Side-chain recognition between a minibinder and a YecA family protein

The target was a YecA family protein from Motilimonas, and the sequence used may represent one domain of it. Its binding site was a broad surface of helices and loops, mixing nonpolar, polar and charged side chains.

Target sequence: MAYSTANLITAINHPSLTGKVMGPTQAQGFTFAILSAPALIATEDWWPMLFVEQKISSEIDAGARDEFLQQIMTYFKAAVDSVQSEQGFQFPDVCECKDDNANVELMAFCAGFLQGYHWLSDLWQDRLAKLDSDSKNLVSQTLLGAMVLSGHPQLPNMLKDTDKSQIPTVGKVYQDLPQSLQYFATFGRKIAAAEAINELKADASAK

Starting minibinder, 76 residues: MEKSLEGLSLEEKAARFVKENPEMKKFLDKIFDDAKDAFKQLNEILDEYFKKNFGEENGGYVTGKEYDEKDKKEKK

Predicted starting complex, target first:
Amino acid sequence: MAYSTANLITAINHPSLTGKVMGPTQAQGFTFAILSAPALIATEDWWPMLFVEQKISSEIDAGARDEFLQQIMTYFKAAVDSVQSEQGFQFPDVCECKDDNANVELMAFCAGFLQGYHWLSDLWQDRLAKLDSDSKNLVSQTLLGAMVLSGHPQLPNMLKDTDKSQIPTVGKVYQDLPQSLQYFATFGRKIAAAEAINELKADASAK
Amino acid sequence: MEKSLEGLSLEEKAARFVKENPEMKKFLDKIFDDAKDAFKQLNEILDEYFKKNFGEENGGYVTGKEYDEKDKKEKK
């Protein structure tokens, strides 16, 4: 039931996009962070972030651009559906972990997720101040798990005083992170909905 | 759409997940001596990494904060 990345890979391989956009699973991970955000983020604000220059160059073939963004939105909708489903969220089909080694596609997904989170980190920190400690711990575990699977360069320094027996294996993190990501997204989306309702109430009261 | 036949709240589902998967919680607590500060410290680590690697070394990826500052500067 893992999402097929094949159409997105085809779209990104168009010559007009070469060297100009995130790789396919990095873009999927970034998109997952956006759909998880604790506020609604307009497509005009986050679509440019999928491009290396953080703007959509007029020199890119319009058909190639439109197909890429359409495939991103197809993933966005599918990922939202999976977060809300009984089956739950799974990494895209090309993201694999064998013998405690994340493949490059899985590493890229988690890096893209961390990039999207960081782009919105002030928003997350503001909105999570209201959550209980168990919820904050789940969010923190999700971020740390993504750092592990991406091979984040700061991990060795973070682990310098940690007994190796206390470090979960990459394989264990791979098994647990999809459900953690699902709860992360569900928390963000619930906060976004609650903030939208509060804005409506505030507008009504200000009159 | 229902996600669980038992109707557990999101908070109850998260607590159950943490209880059933304690390894990452213990790991987080080991890295950060004060678990209350863990979220803040993680955000600082990620912010330092992305500033270093997006602004100068990664071909121009920037934070949303830096994007806002660039926009304000151009309005002068």

Every structure and effect described here was computed, not measured. Each design was made from the best one so far, called the reference, and compared with it. Edits always refer to binder residues.

The first design carried G64L, in helix 4. The starting binder could not be placed reliably on the target, so its glycine had no assignable contacts. Relative to the start, the edit greatly strengthened the predicted association, and this design became the reference. L64 lay against target W119 and L120 and formed a backbone-to-backbone hydrogen bond with W119. The added nonpolar surface may have helped, as may the removal of a flexible glycine from a helix.

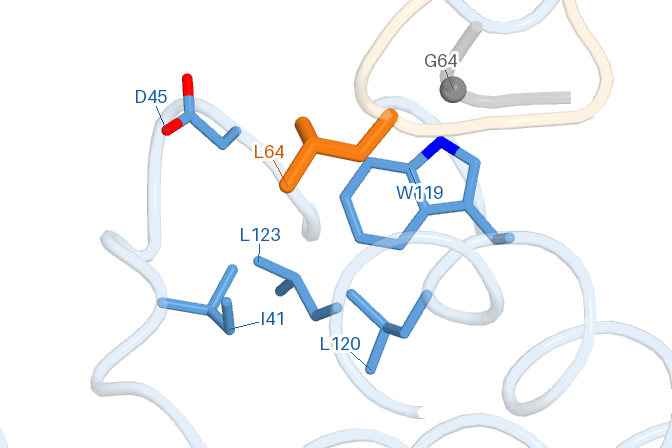
G64L, with the old residue in gray, the new in orange, and target residues including W119 and L120 in blue. These views use one predicted model apiece and draw its polar contacts as dashes; a bond that most other predictions lack is treated as absent in the text.

L28Y+F39D+L46V changed three nonpolar residues. L28 had touched target S140 and L144; F39, target W124, Q125, L128, V139 and L143; and L46, target L114, Y117, M147 and H152. In the model, the combination probably impaired recognition severely, and it was dropped. No reliable binding arrangement remained. Burying a carboxylate among nonpolar groups is a plausible cause, but the larger tyrosine and shorter valine could also have spoiled the fit.

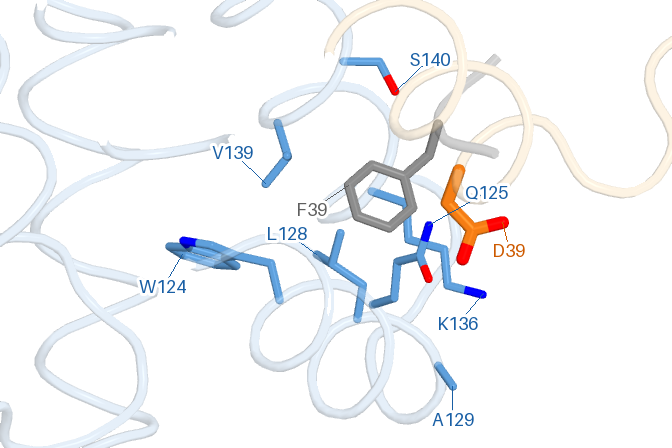
F39D among target residues including W124, L128 and V139.

K13L replaced a helix 1 lysine that rested against target Y183. The model indicated a much stronger interface, and the design became the reference. Leucine kept that contact and reached target T186, F187 and K190, while the backbone of binder E6 and L8 gained hydrogen bonds to target K190. An uncharged, nonpolar side chain probably suited this patch of aromatic rings beside a lysine.

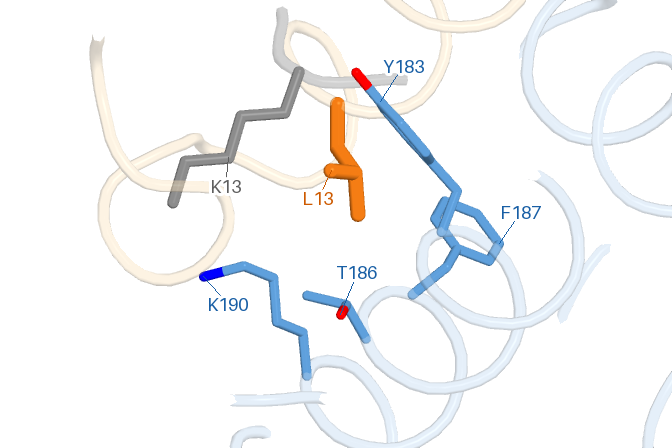
K13L beside target Y183, T186, F187 and K190, with the old binder laid onto the new pose.

In K36D+D68K+D71K, three charges were reversed. Binder K36 had lain against target K136, and neither aspartate had a steady partner. The edits strengthened the predicted association, and all three passed into the reference. D36 formed a salt bridge with target K136, and K68 another with target D45, while K71 made no lasting contact. Better charge pairing was the likely reason, although no edit was tested alone.

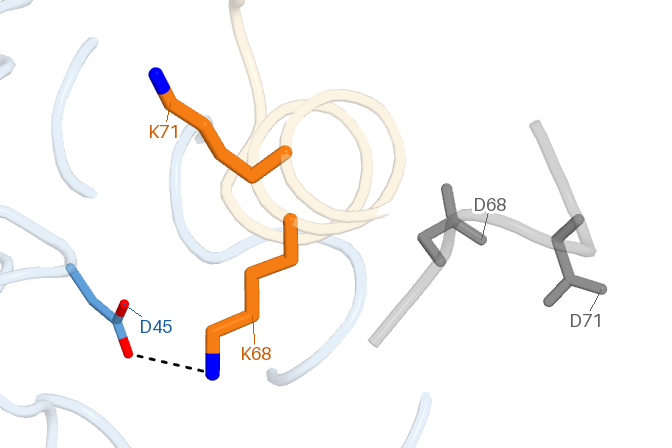
D68K and D71K with target D45, the old binder laid onto the new pose.

Y67L removed a helix 4 ring that leaned on target W119. By prediction, recognition probably stayed intact, and the reference was retained. Leucine only grazed target D45 and W119, suggesting that the ring contact was dispensable.

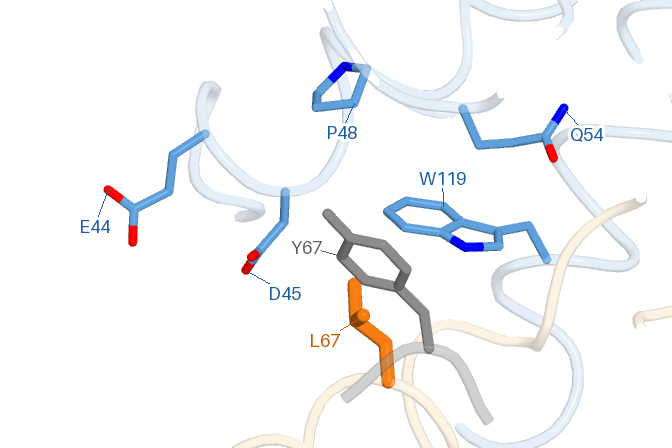
Y67L with target residues including D45 and W119.

Y61T+T63G+L64K altered helix 4 and the preceding loop. Y61 had contacted target Q54 and W119, T63 had skimmed the surface around target W119, and L64 had met target D45, W119 and L120. The modelled interface was about as strong as before, and the edits were not kept. T61 and G63 made only faint contacts, and K64 lay against target D122. Leucine was thus not essential in this setting, and its earlier benefit may have owed much to replacing glycine.

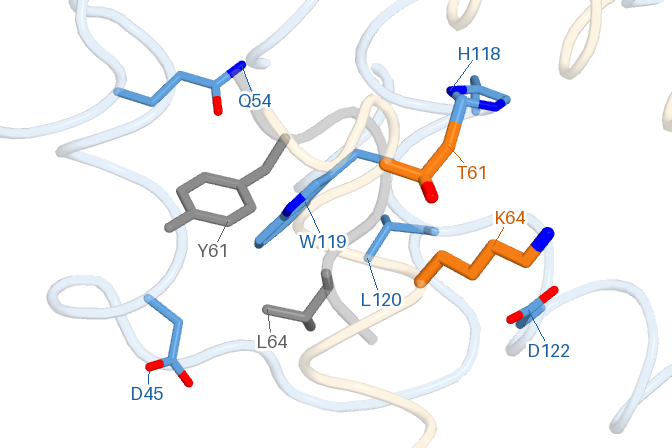
L64K and Y61T with target residues including Q54, W119 and D122.

L10A shortened a helix 1 side chain that touched target F187, K190 and I191. The predicted association hardly changed, and the reference stood. Of those three, alanine retained only F187, but binder A14 gained contacts with target L138 and F187, perhaps compensating.

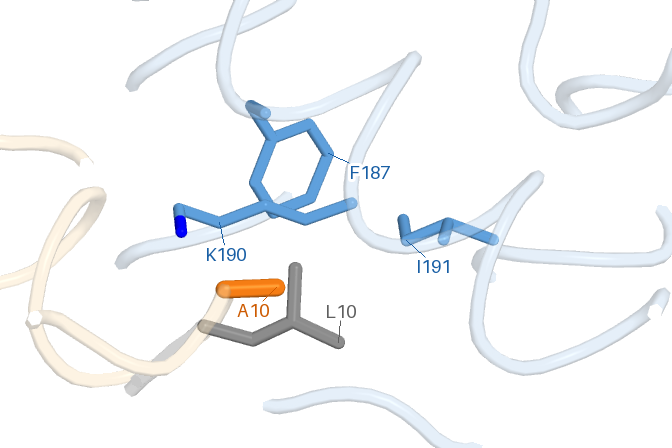
L10A beside target F187, K190 and I191.

D47T replaced a helix 3 aspartate hydrogen-bonded to target H118. According to the model, recognition was probably unaffected, and the edit was set aside. Threonine still touched the histidine without the bond, which apparently contributed little.

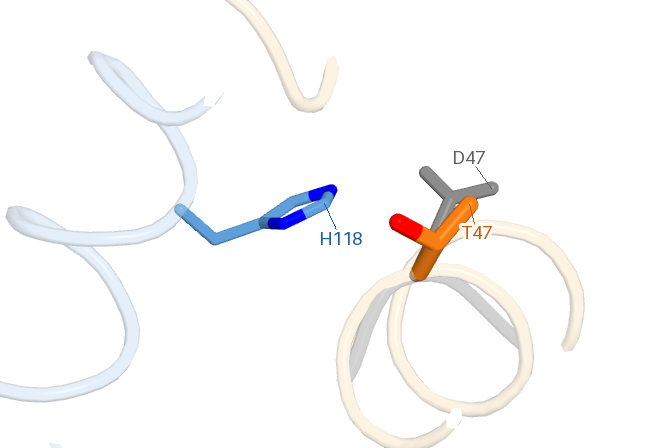
D47T beside target H118.

In K30L+N43S+G60Y, the lysine had touched target Q166, the asparagine had met target Q125 and hydrogen-bonded to Y117, and the glycine had brushed target Q54. The model showed no clear change in interface strength, so the reference remained. L30 added target T162 and Y60 settled against target Q54, whereas S43 lost the hydrogen bond. Small gains and losses may have cancelled.

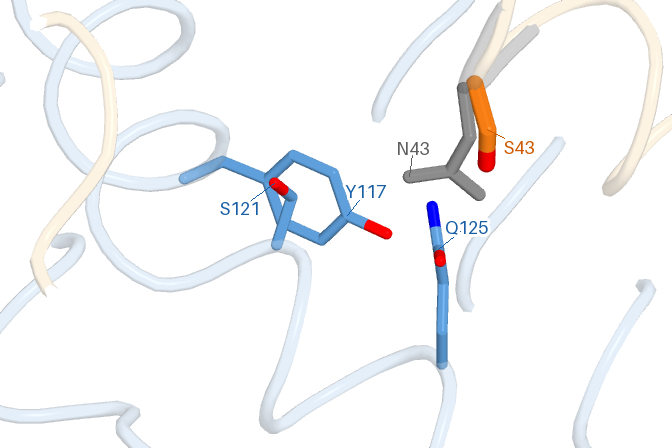
N43S with target Y117, S121 and Q125.

F17H+F39T+Y49W exchanged three aromatic residues. F17 had contacted target L138, Q141, S180 and Y183; F39, target Q125, L128, K136 and V139; and Y49, target H152 and P153. The predicted association matched that of the reference, which was kept. H17 preserved its neighbours and hydrogen-bonded to target S180, W49 added target Q154, and T39 made only marginal contact. The additions may have offset the lost ring at position 39.

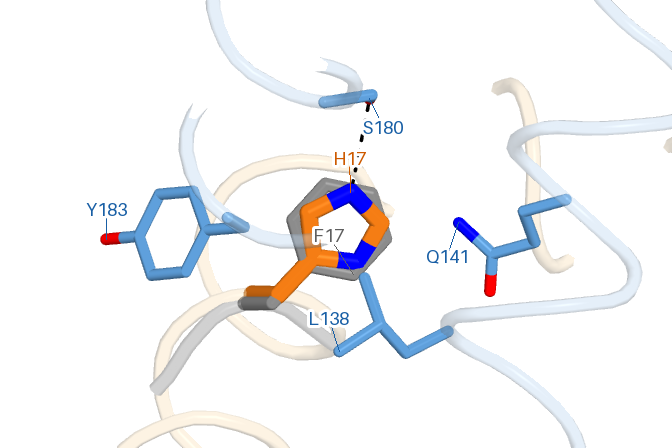
F17H among target L138, Q141, S180 and Y183.

I45M changed a helix 3 residue lying against target Q154 and M158. Computed recognition was probably unchanged, and the edit was not adopted. Methionine kept both partners, with a backbone hydrogen bond to the glutamine, and seemed an equivalent nonpolar filler.

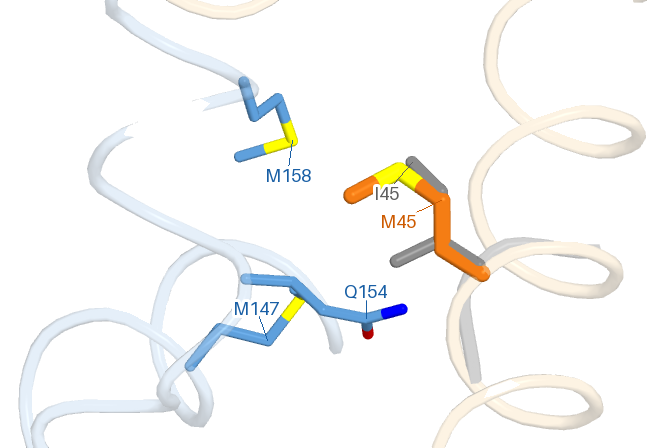
I45M with target M147, Q154 and M158.

E11D shortened a helix 1 acid close to target D132. The modelled interface was neither stronger nor weaker, and the reference stayed. Aspartate remained near the same negative charge, so any repulsion presumably persisted.

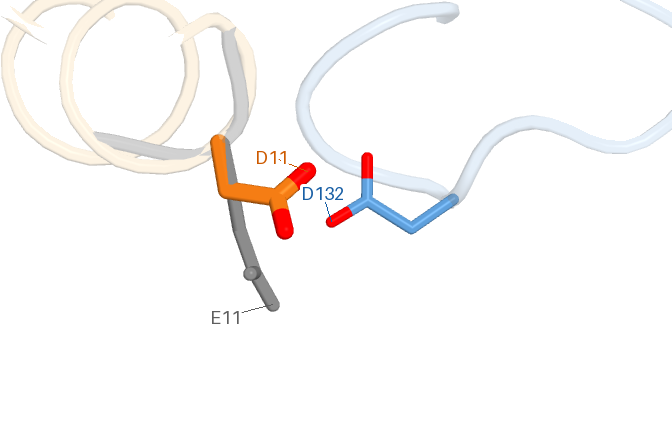
E11D near target D132.

R16L replaced a helix 1 arginine that both touched and hydrogen-bonded to target Y183. The edit did not appreciably alter the predicted association and was left out. Leucine still lay against the tyrosine, suggesting that contact without the bond sufficed.

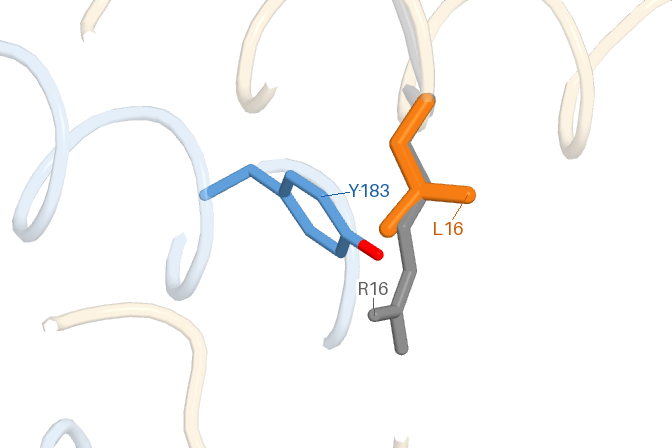
R16L beside target Y183.

In M24F+F50Y+T63S, the methionine had touched target Q141 and L144, the phenylalanine target L114, Q115 and H118, and the threonine very little. In the model, the edits probably impaired recognition, and they were discarded. F24 traded target L144 for G145, P168 and V173, Y50 added a hydrogen bond to the backbone of target Q115, and S63 stayed peripheral. Binder E23 lost its salt bridge with target K172. The rigid ring at position 24 may have shifted helix 2, but the edits were not separated.

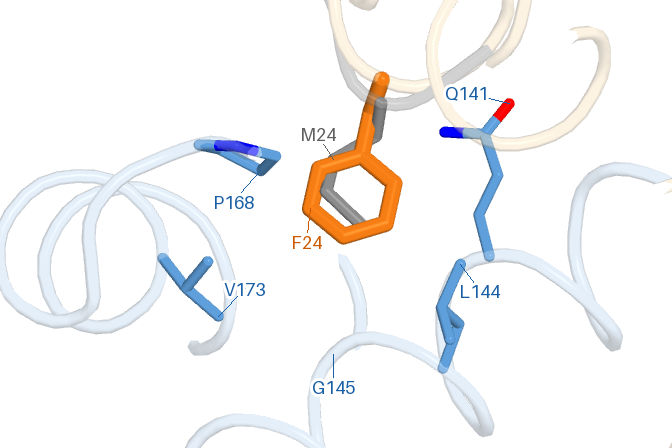
M24F with target residues including Q141, L144 and P168.

F32M+F39S+T63N changed a loop phenylalanine resting on target M158, the helix 3 phenylalanine beside target L128 and V139, and the lightly engaged loop threonine. The model indicated a much weaker interface, and the reference was retained. M32 scarcely reached target M158, and S39 kept only a backbone hydrogen bond to target S140, although N63 touched target W119 and bonded to D122. Binder N43 and L46 both lost hold of target Y117. Removing two rings together probably cost too much nonpolar contact.

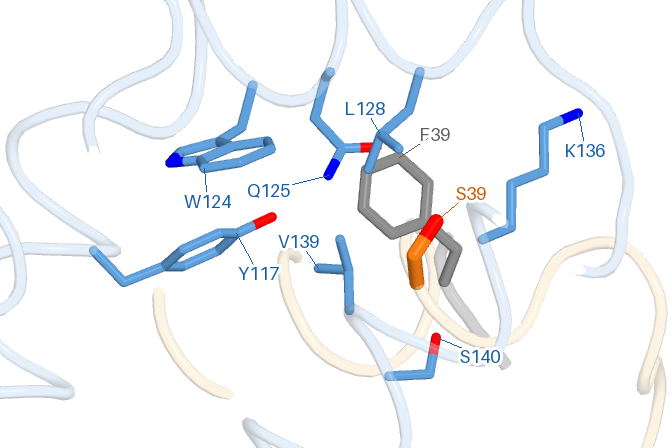
F39S among target residues including Y117, L128, V139 and S140.

K25T replaced a helix 2 lysine that lay against target N137. The predicted association was essentially that of the reference, which stayed in place. Threonine hydrogen-bonded to target Q141 instead, apparently an even exchange of polar partners.

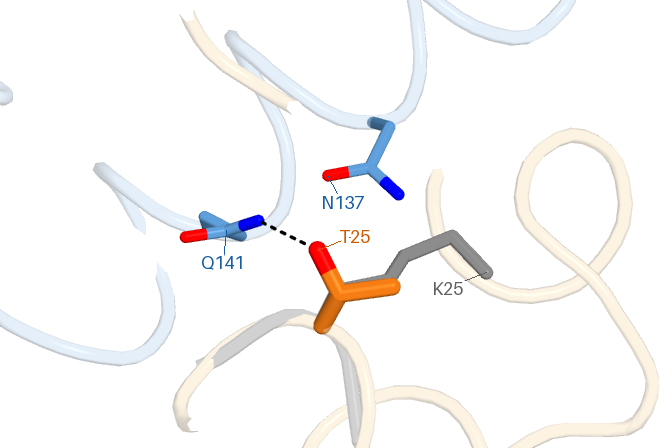
K25T with target N137 and Q141.

V62W enlarged a loop residue touching target H118. By prediction, recognition probably remained intact, and the edit was not carried forward. W62 made a backbone hydrogen bond to target W119, but its large ring seemed to find no surface to cover.

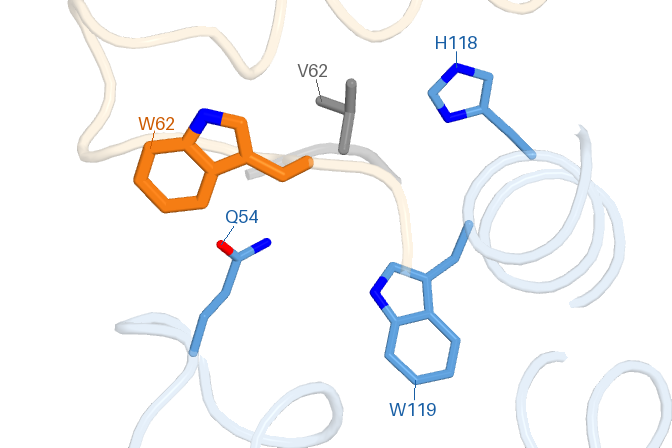
V62W with target Q54, H118 and W119.

The best design overall was K13L+K36D+G64L+D68K+D71K. It had a confidently modelled interface and a far stronger predicted association than the start.

Final sequence: MEKSLEGLSLEELAARFVKENPEMKKFLDKIFDDADDAFKQLNEILDEYFKKNFGEENGGYVTLKEYKEKKKKEKK

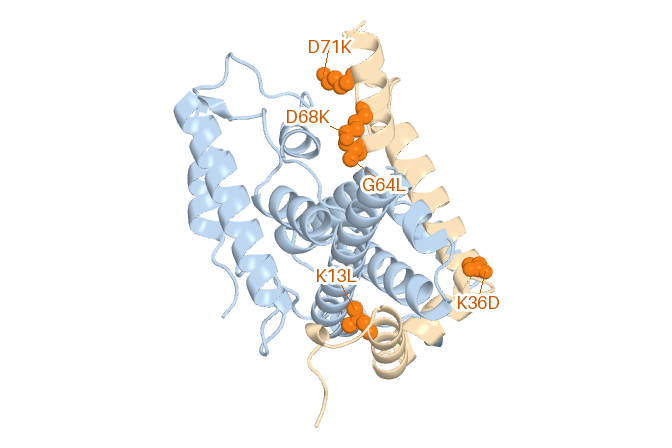
The final complex, with the target in pale blue, the binder in pale orange and the side chains that differ from the start as orange spheres.

The predictions favored leucine at binder position 13, against target Y183 and F187, and a helix-compatible residue instead of glycine at 64, where leucine met target W119 and L120. As a group, they also favored charge reversals that put an acid at 36 opposite target K136 and a base at 68 opposite target D45. Between the two leucine sites, binder M24, L28, F32, F39, L46 and F50 appeared to carry a broad nonpolar interface, although each was edited only in combination.

The changes to avoid were those that disturbed several of these nonpolar residues together, especially sets with aspartate or serine at 39, even though threonine there was tolerated in one combination. Single substitutions at binder positions 10, 11, 16, 25, 45, 47, 62 and 67 made little predicted difference, even when they added or removed a hydrogen bond.